Designing a nanobody against an XRE-family transcriptional regulator

The surface this nanobody covers is a patch of short helices and connecting loops on a Granulicella transcriptional regulator with an XRE-family helix-turn-helix domain.

Target sequence: MNDLRKRNSHAKPHQDVSTRFGQRIKELRTQRNLTQVGMAREFGINRSYISQLERGRKSVSLNTIEILALGLKLSIAELLSGI

Starting nanobody: QVQLQESGGGLVQPGGSLRLSCTASESDFIIYSTGWYRQISGKERELVARIIRIRNRADYSDSVKGRFTITRDNTKNTVYLQMNSLKRGDTAVYYCNAVGFDDDDKGDIWGQGTQVTVSS

Folding the sequences together gives this model.
């Protein structure tokens, strides 16, 4: 029995910066009582994009960070706090 | 890729009203602003109105201030241009334009244009 999937189950997911950023965005969104759909409508960002972003699946540009900060009414520094 | 679907043009008498709409398809392209430009026959394309989506801030050319209103529908990916008190000088092809970002690349997308004709 040599199943690489079973052996890989011992590894915890690595929390790279994209994963930490996605967690930060989810935290900020839920604190404001926004659903992903609600955030999509308010920010003009595709809901699927927000879902992928929160799961750490997106490497965001500085322009995307600025749009998110503007929508959340934060500075870029405040948005990235604690990452 | 993101596409813009325009509607609402046509023929109207002076003093009349029209509403243009511009709907962006779903994509990973993040729209920063949406606007309307027009090209009057024999002239260069000029800005009519533009809305910065995240701040909901609208800018107008002087020639349309007080007559035209640009708005965004929060439930749809749609921007409207309400055109009131239309004049013969408003006759033009009107183009929707979206400026935004696809990953690191800034870009802008243009609609195909819709004819607005103000004539008695």

The structures and all effects on binding come from a prediction model, so they are informed guesses and not measurements. Residues are numbered sequentially along each chain, without an antibody numbering scheme. Every replacement is in the nanobody, and each variant is compared with the baseline, the best design up to that point.

Variant 1. R53V changes a CDR2 arginine whose contacts are unknown, since the model cannot place the starting design reliably. What does a small hydrophobic residue do here? Result: The replacement is predicted to strengthen binding and gives the new baseline. The nanobody now settles on the target, with V53 grazing the target's E42, F43 and G44. The long, charged arginine may have been hard to fit beside this turn.

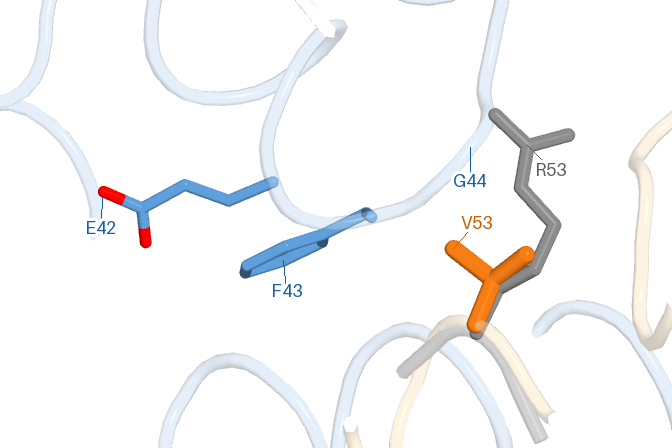
R53V beside target E42, F43 and G44, with the old side chain in gray, the new one in orange and target residues in blue. In every panel, a dashed line is a polar contact in that particular model; the description keeps to bonds found in a majority of the models.

Variant 2. In CDR1, D28 rests against the target's Y49 and forms a salt bridge with its K58, while F29 skims target G44. In CDR3, F101 lies against target N63, T64 and I67. How does D28N/F29M/F101I fare? Result: It underperforms in silico. No reliable binding position emerges. Losing the salt bridge's charge or the aromatic rings could be responsible, but these effects cannot be separated.

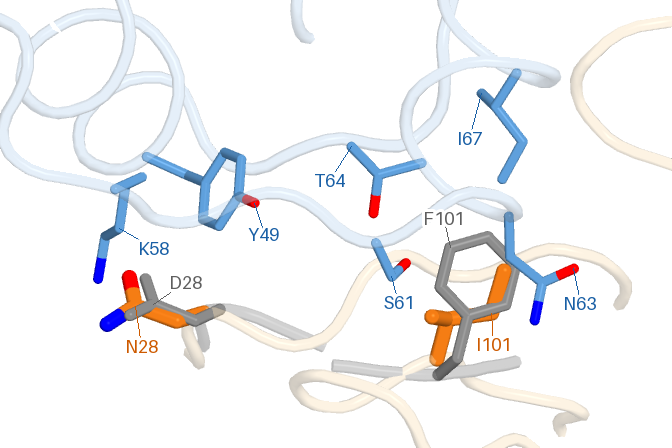
F101I and D28N with target Y49, K58, N63, T64 and I67.

Variant 3. D28E/I31N lengthens the acid that pairs with target K58 and changes CDR1's I31, whose backbone hydrogen-bonds to that of target G44. What follows? Result: Binding is predicted to weaken greatly. The pose becomes uncertain. Asparagine retains the bonding backbone atoms, so the cause may be a less stable loop shape or glutamate's extra reach.

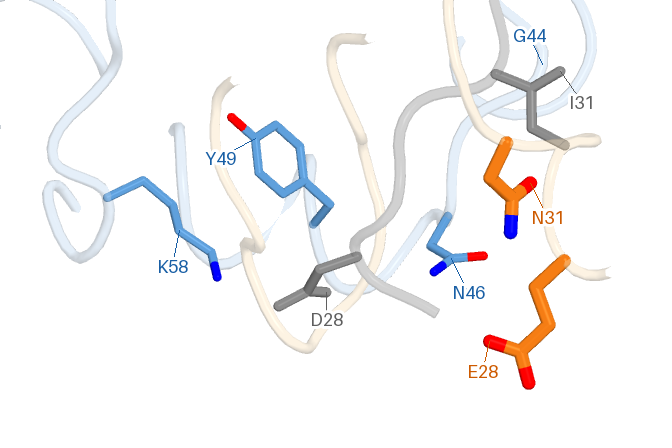
I31N and D28E with target G44, N46, Y49 and K58.

Variant 4. CDR2's I54 sits against the target's F43, I67, L70 and G71. What happens in D28I/I54F/F101A, which also alters the nanobody's contacts with target Y49 and K58 and with N63, T64 and I67? Result: The variant underperforms in silico. It has no dependable pose. Phenylalanine may crowd the hydrophobic patch, though the loss of the acid and of the ring at 101 could matter as much.

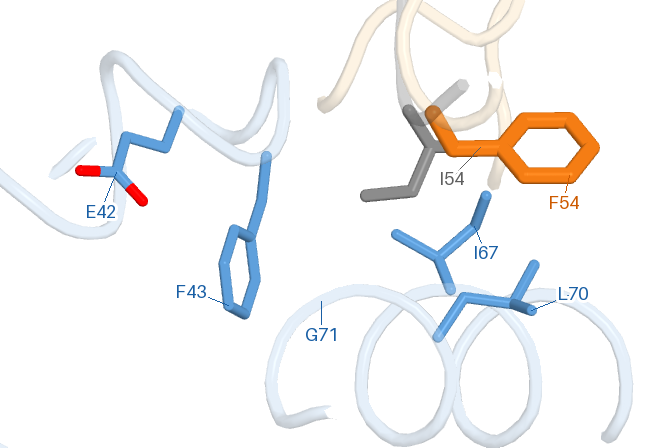
I54F laid onto the earlier design's pose, with target F43, I67, L70 and G71.

Variant 5. F29 makes only glancing contact with target G44. How does F29D change the picture? Result: This replacement is predicted to weaken binding sharply. The model can no longer place the nanobody with confidence. The ring may have supported CDR1, or a second negative charge beside D28 may disturb the loop.

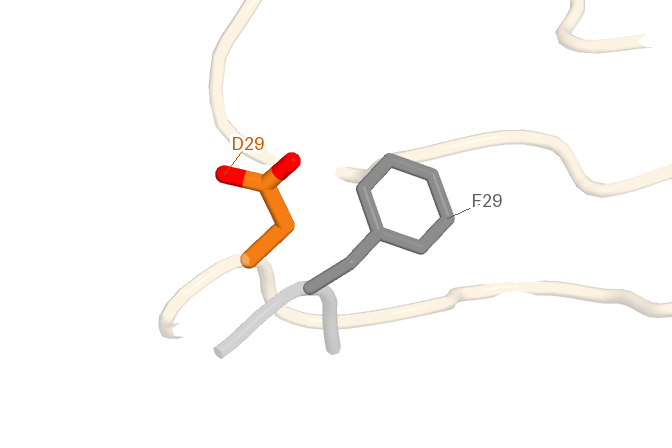
F29D, with no target residue close enough to be drawn.

Variant 6. D28W/F29D/I54V changes the partner of target Y49 and K58, the ring near target G44, and the side chain against target F43, I67, L70 and G71. How does the combination fare? Result: It outperforms by a wide margin in silico and becomes the baseline. W28 only brushes target N46, while D29 bonds backbone to backbone with N46 and leans on Y49. V54 keeps F43, I67 and L70. The nanobody's I31 and V53 close onto target G44, and R55 reaches L70, while T75 leaves target R41 and D103 loses its hydrogen bond and packing with Y49. Since F29D alone was unfavorable, its effect depends on its companions. Removing the neighboring acid may let CDR1 shift into place.

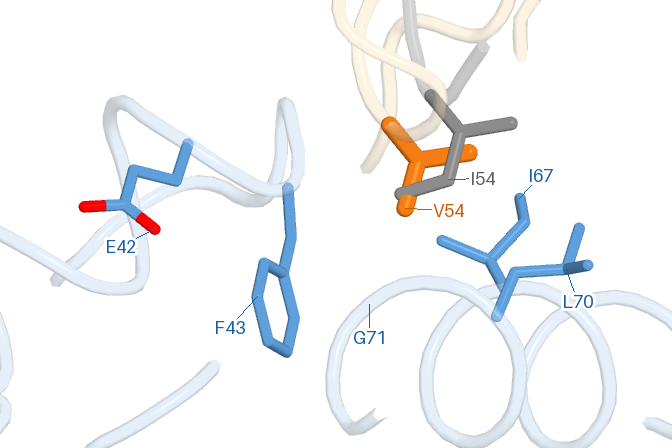
I54V with target F43, I67, L70 and G71.

Variant 7. CDR1's S27 grazes target N46, CDR2's R55 rests on L70, and F101 covers N63 and I67. What does S27Y/R55L/F101H do? Result: Weaker binding is predicted. Y27 and L55 keep the old contacts, while H101 moves to target T64 and hydrogen-bonds with it. V53 loosens from target G44 and D104 from S61. The new bond may not repay the lost packing.

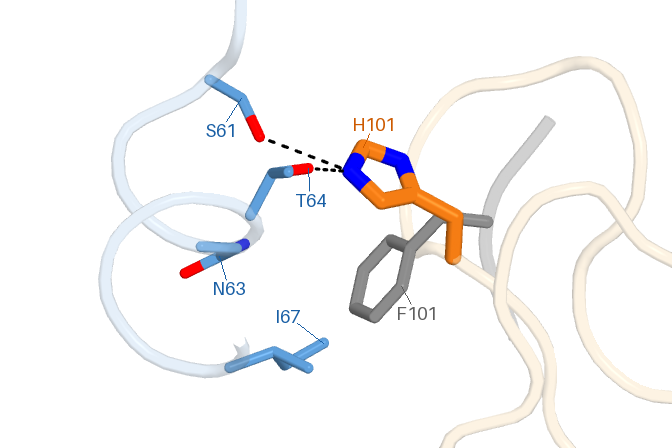
F101H with target S61, N63, T64 and I67.

Variant 8. W28D/V53I/D104F alters a light touch on target N46, the packing against G44, and CDR3's contact with S61. How does it compare? Result: It underperforms severely in silico. No trustworthy pose remains. Adjacent aspartates at 28 and 29 recur here, as in variant 5, and are a plausible cause, although the bulky F104 could also interfere.

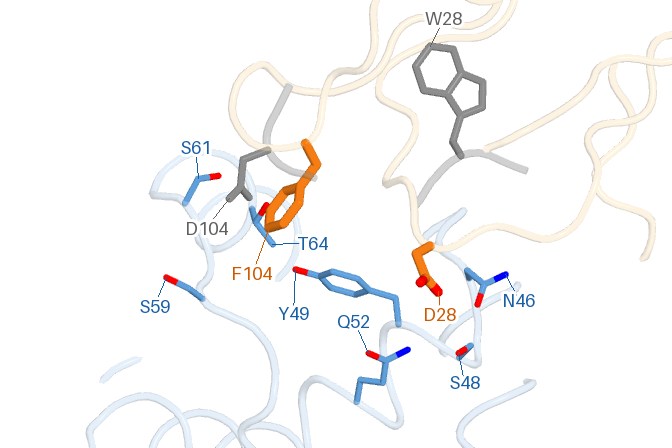
D104F and W28D with target N46, Y49, S59, S61 and T64.

Variant 9. In CDR1, I30 nestles against the target's I45, T64 and I67, I31 bonds to and presses on G44, and Y32 lies on I67. What is the effect of I30L/I31H/Y32R? Result: The variant is predicted to weaken binding greatly. Its placement is uncertain. More polar side chains at 31 and 32 probably suit this largely nonpolar surface poorly, and leucine may not reproduce isoleucine's shape.

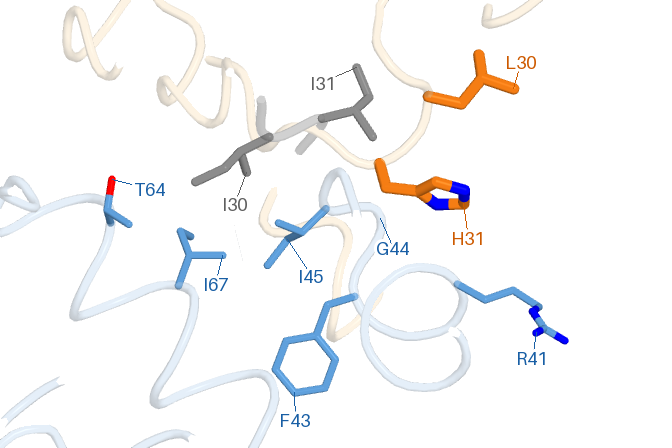
I31H and I30L with target G44, I45, T64 and I67.

Variant 10. W28 brushes target N46, and CDR3's G100 has no lasting contact with the target. How does W28D/G100V fare? Result: In silico, it underperforms by a large margin. D28 and the backbone of S27 now hydrogen-bond to target N46, and T75 returns to R41, but V100 stays out of contact. D29 loses both N46 and Y49, and I31 no longer presses on G44. CDR1 seems to slip, perhaps because of the paired acids, though valine could also restrict CDR3.

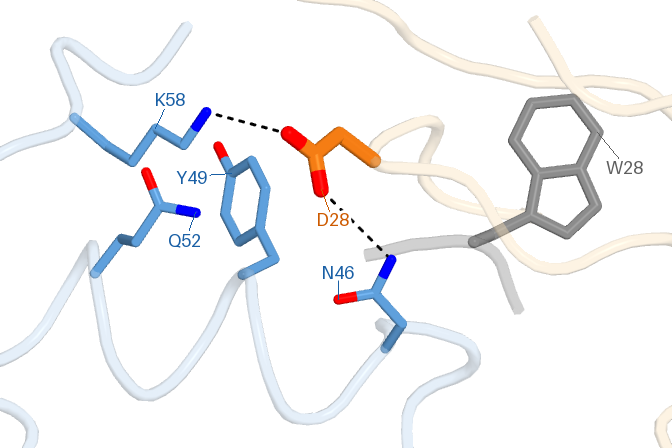
W28D with the old binder laid onto the new pose, near target N46, Y49 and K58.

Variant 11. I31R/F101M changes the residue bonded to and resting on target G44, along with the ring against N63 and I67. What do these flexible side chains bring? Result: Much weaker binding is predicted. The model finds no convincing pose. As in variants 3 and 9, a polar residue at 31 accompanies a large decline, which suggests a preference for isoleucine without isolating it.

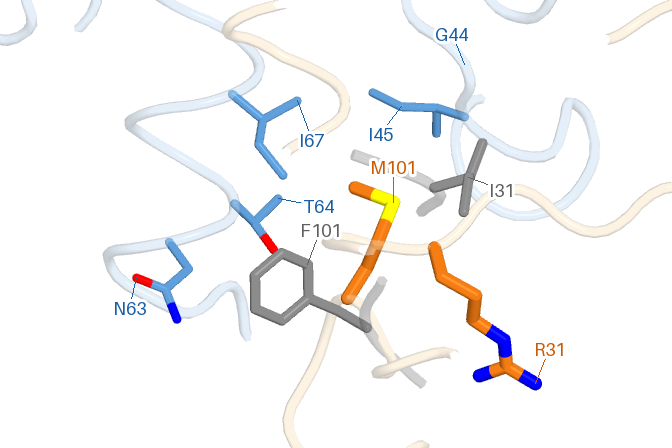
F101M and I31R with target G44, I45, N63, T64 and I67.

Variant 12. D29 holds target N46 and Y49, R55 meets L70, and D104 meets S61. What comes of D29Q/R55V/D104H? Result: The variant underperforms heavily in silico. Q29 and V55 preserve their contacts, but H104 leaves target S61 and V53 loosens from G44. I30 gains target Y49, and D103 forms a salt bridge with K58. These modest shifts hardly explain so large a drop, though removing two acids near the target's basic residues might contribute.

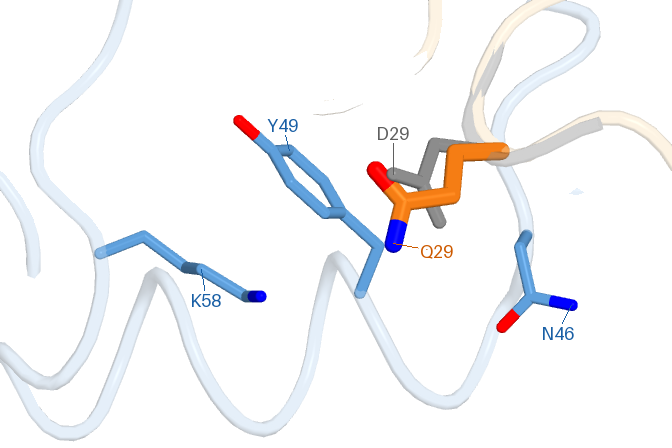
D29Q with target N46, Y49 and K58.

Variant 13. V53 rests against target G44. What does the larger ring of V53F do there? Result: It is predicted to weaken binding. F53 still reaches G44, but the nanobody's I31 loses its packing on that residue. The ring may crowd CDR1 at the turn they share.

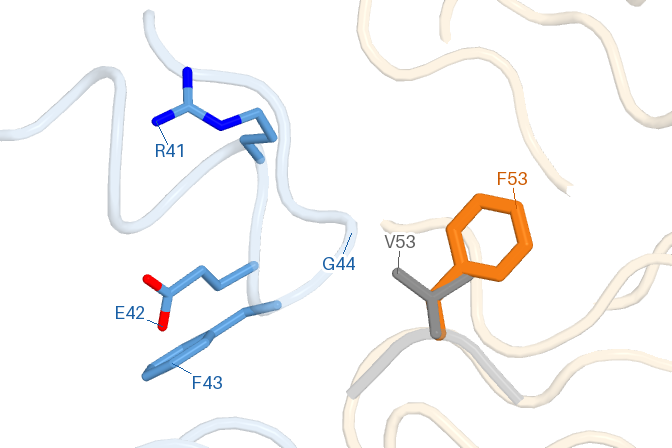
V53F with target R41, E42, F43 and G44.

Variant 14. V53I/D102N adds a carbon beside target G44 and neutralizes a CDR3 acid that has no steady target contact. How does the pair fare? Result: It outperforms in silico and is carried forward as the baseline. I53 lightly skims target R41 through G44, and N102 remains out of contact. Isoleucine may follow the turn well, or the lost charge may help indirectly. The contacts do not settle which.

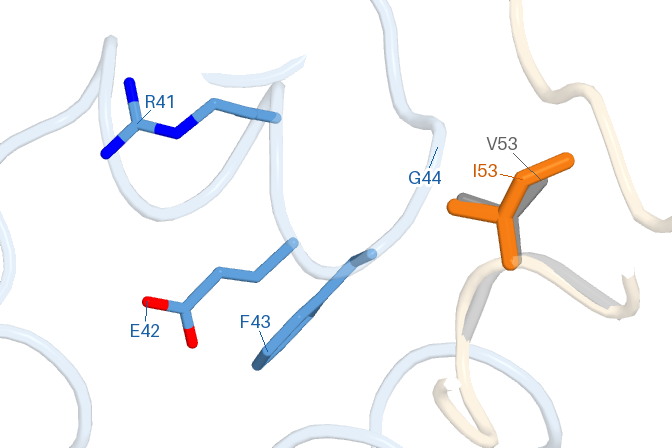
V53I with target R41, E42, F43 and G44.

Variant 15. W28 has only a slight touch on target N46. What is the effect of W28I? Result: Predicted binding weakens. I28 grazes N46 just as lightly, but I31 loses its packing on target G44 while I30 gains Y49. Tryptophan may therefore help by positioning CDR1 more than by touching the target.

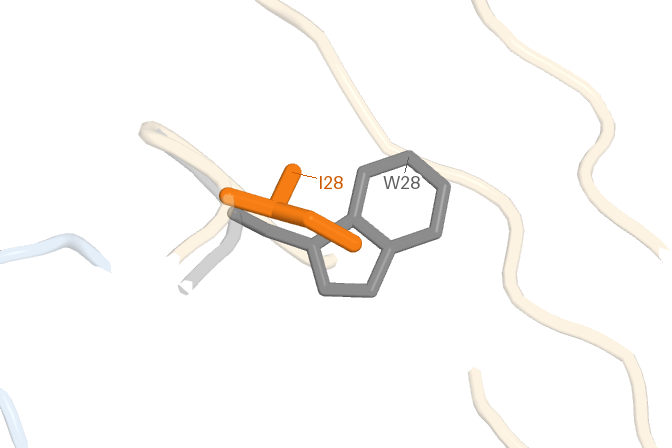
W28I, with no target residue close enough to be drawn.

Variant 16. I30 sits against the target's I45, T64 and I67. What happens with the similarly sized but polar I30N? Result: This single replacement is predicted to weaken binding drastically. A reliable pose is lost. An amide probably pays to shed water here without finding good hydrogen-bond partners, which points to I30 as a hydrophobic anchor.

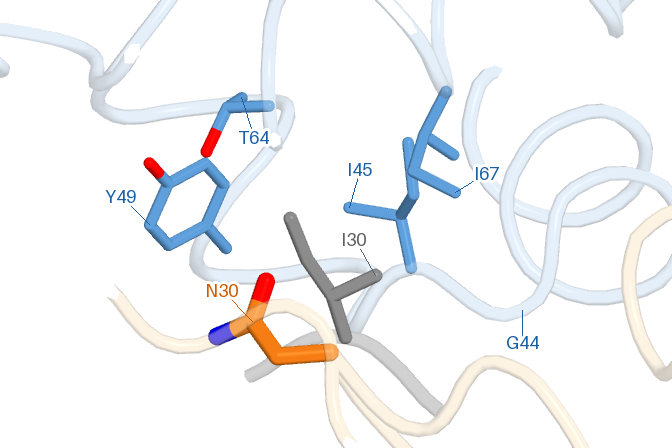
I30N laid onto the earlier design's pose, with target I45, T64 and I67.

Variant 17. D29 shares a backbone hydrogen bond with target N46 and leans on Y49. How does D29N, nearly the same shape but uncharged, compare? Result: It underperforms in silico. N29 keeps both contacts, although D104 slips from target S61. The negative charge seems useful in this setting, perhaps through longer-range attraction to target K58, but no salt bridge is seen.

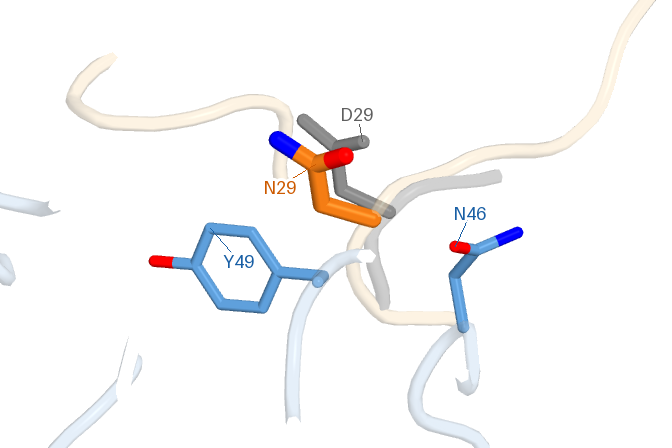
D29N with target N46 and Y49.

Variant 18. CDR1's S33 has no lasting target contact, I53 skims target R41 through G44, and R55 rests on L70. What does S33I/I53V/R55L do? Result: The variant is predicted to weaken binding. I33 stays clear of the target, V53 grazes E42 through G44, and L55 keeps L70. Such small contact changes leave the decline unexplained.

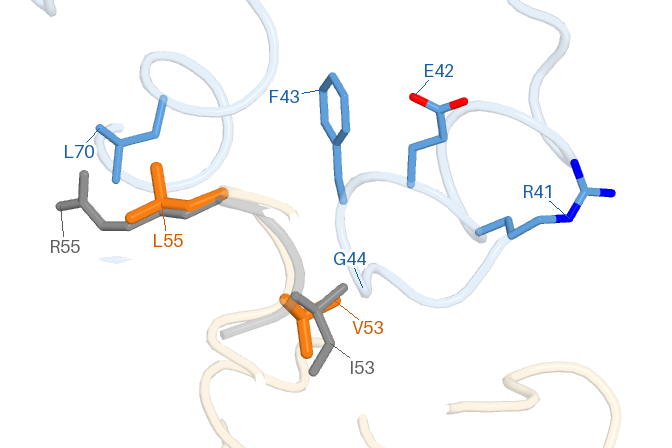
I53V and R55L with target R41, E42, F43, G44 and L70.

The best design overall is variant 14, which differs from the start by D28W/F29D/R53I/I54V/D102N. It far outperforms the starting nanobody in silico, and its interface is modelled with confidence.

Final nanobody: QVQLQESGGGLVQPGGSLRLSCTASESWDIIYSTGWYRQISGKERELVARIIIVRNRADYSDSVKGRFTITRDNTKNTVYLQMNSLKRGDTAVYYCNAVGFNDDDKGDIWGQGTQVTVSS

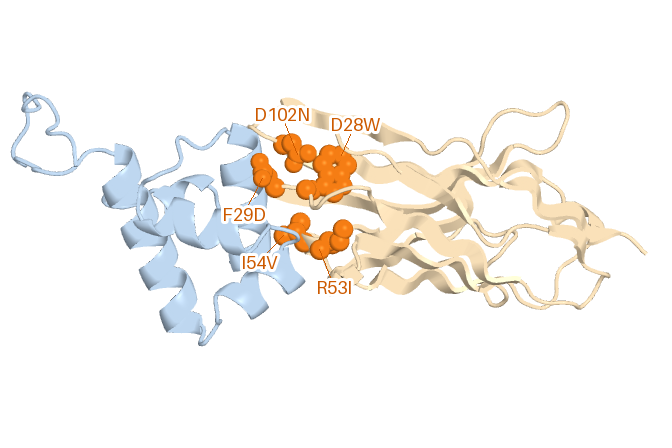
The final complex, with the target in pale blue, the nanobody in pale orange and side chains that differ from the start as orange spheres.

The predictions favor a binder that lays CDR1 along the target's G44 to N46 loop and covers the hydrophobic patch beside it. Nanobody positions 29 and 31 supply backbone hydrogen bonds to target N46 and G44, with aspartate preferred at 29, against Y49, when tryptophan occupies 28. Position 30 needs a hydrophobic side chain such as isoleucine against target I45, T64 and I67. Isoleucine at 31 and tyrosine at 32 are worth keeping, though neither is tested alone.

In CDR2, the predictions favor a branched aliphatic residue at 53, with V54 against target F43, I67 and L70 and R55 on L70. At the edges, framework R72 hydrogen-bonds to the backbone of target R41, while F101 and D104 rest on target N63 and S61.

The features to avoid, by the same predictions, are polar residues at 30 and probably 31, adjacent aspartates at 28 and 29, and arginine or phenylalanine at 53. An added hydrogen bond or salt bridge does not ensure better predicted binding when the packing around target G44 loosens.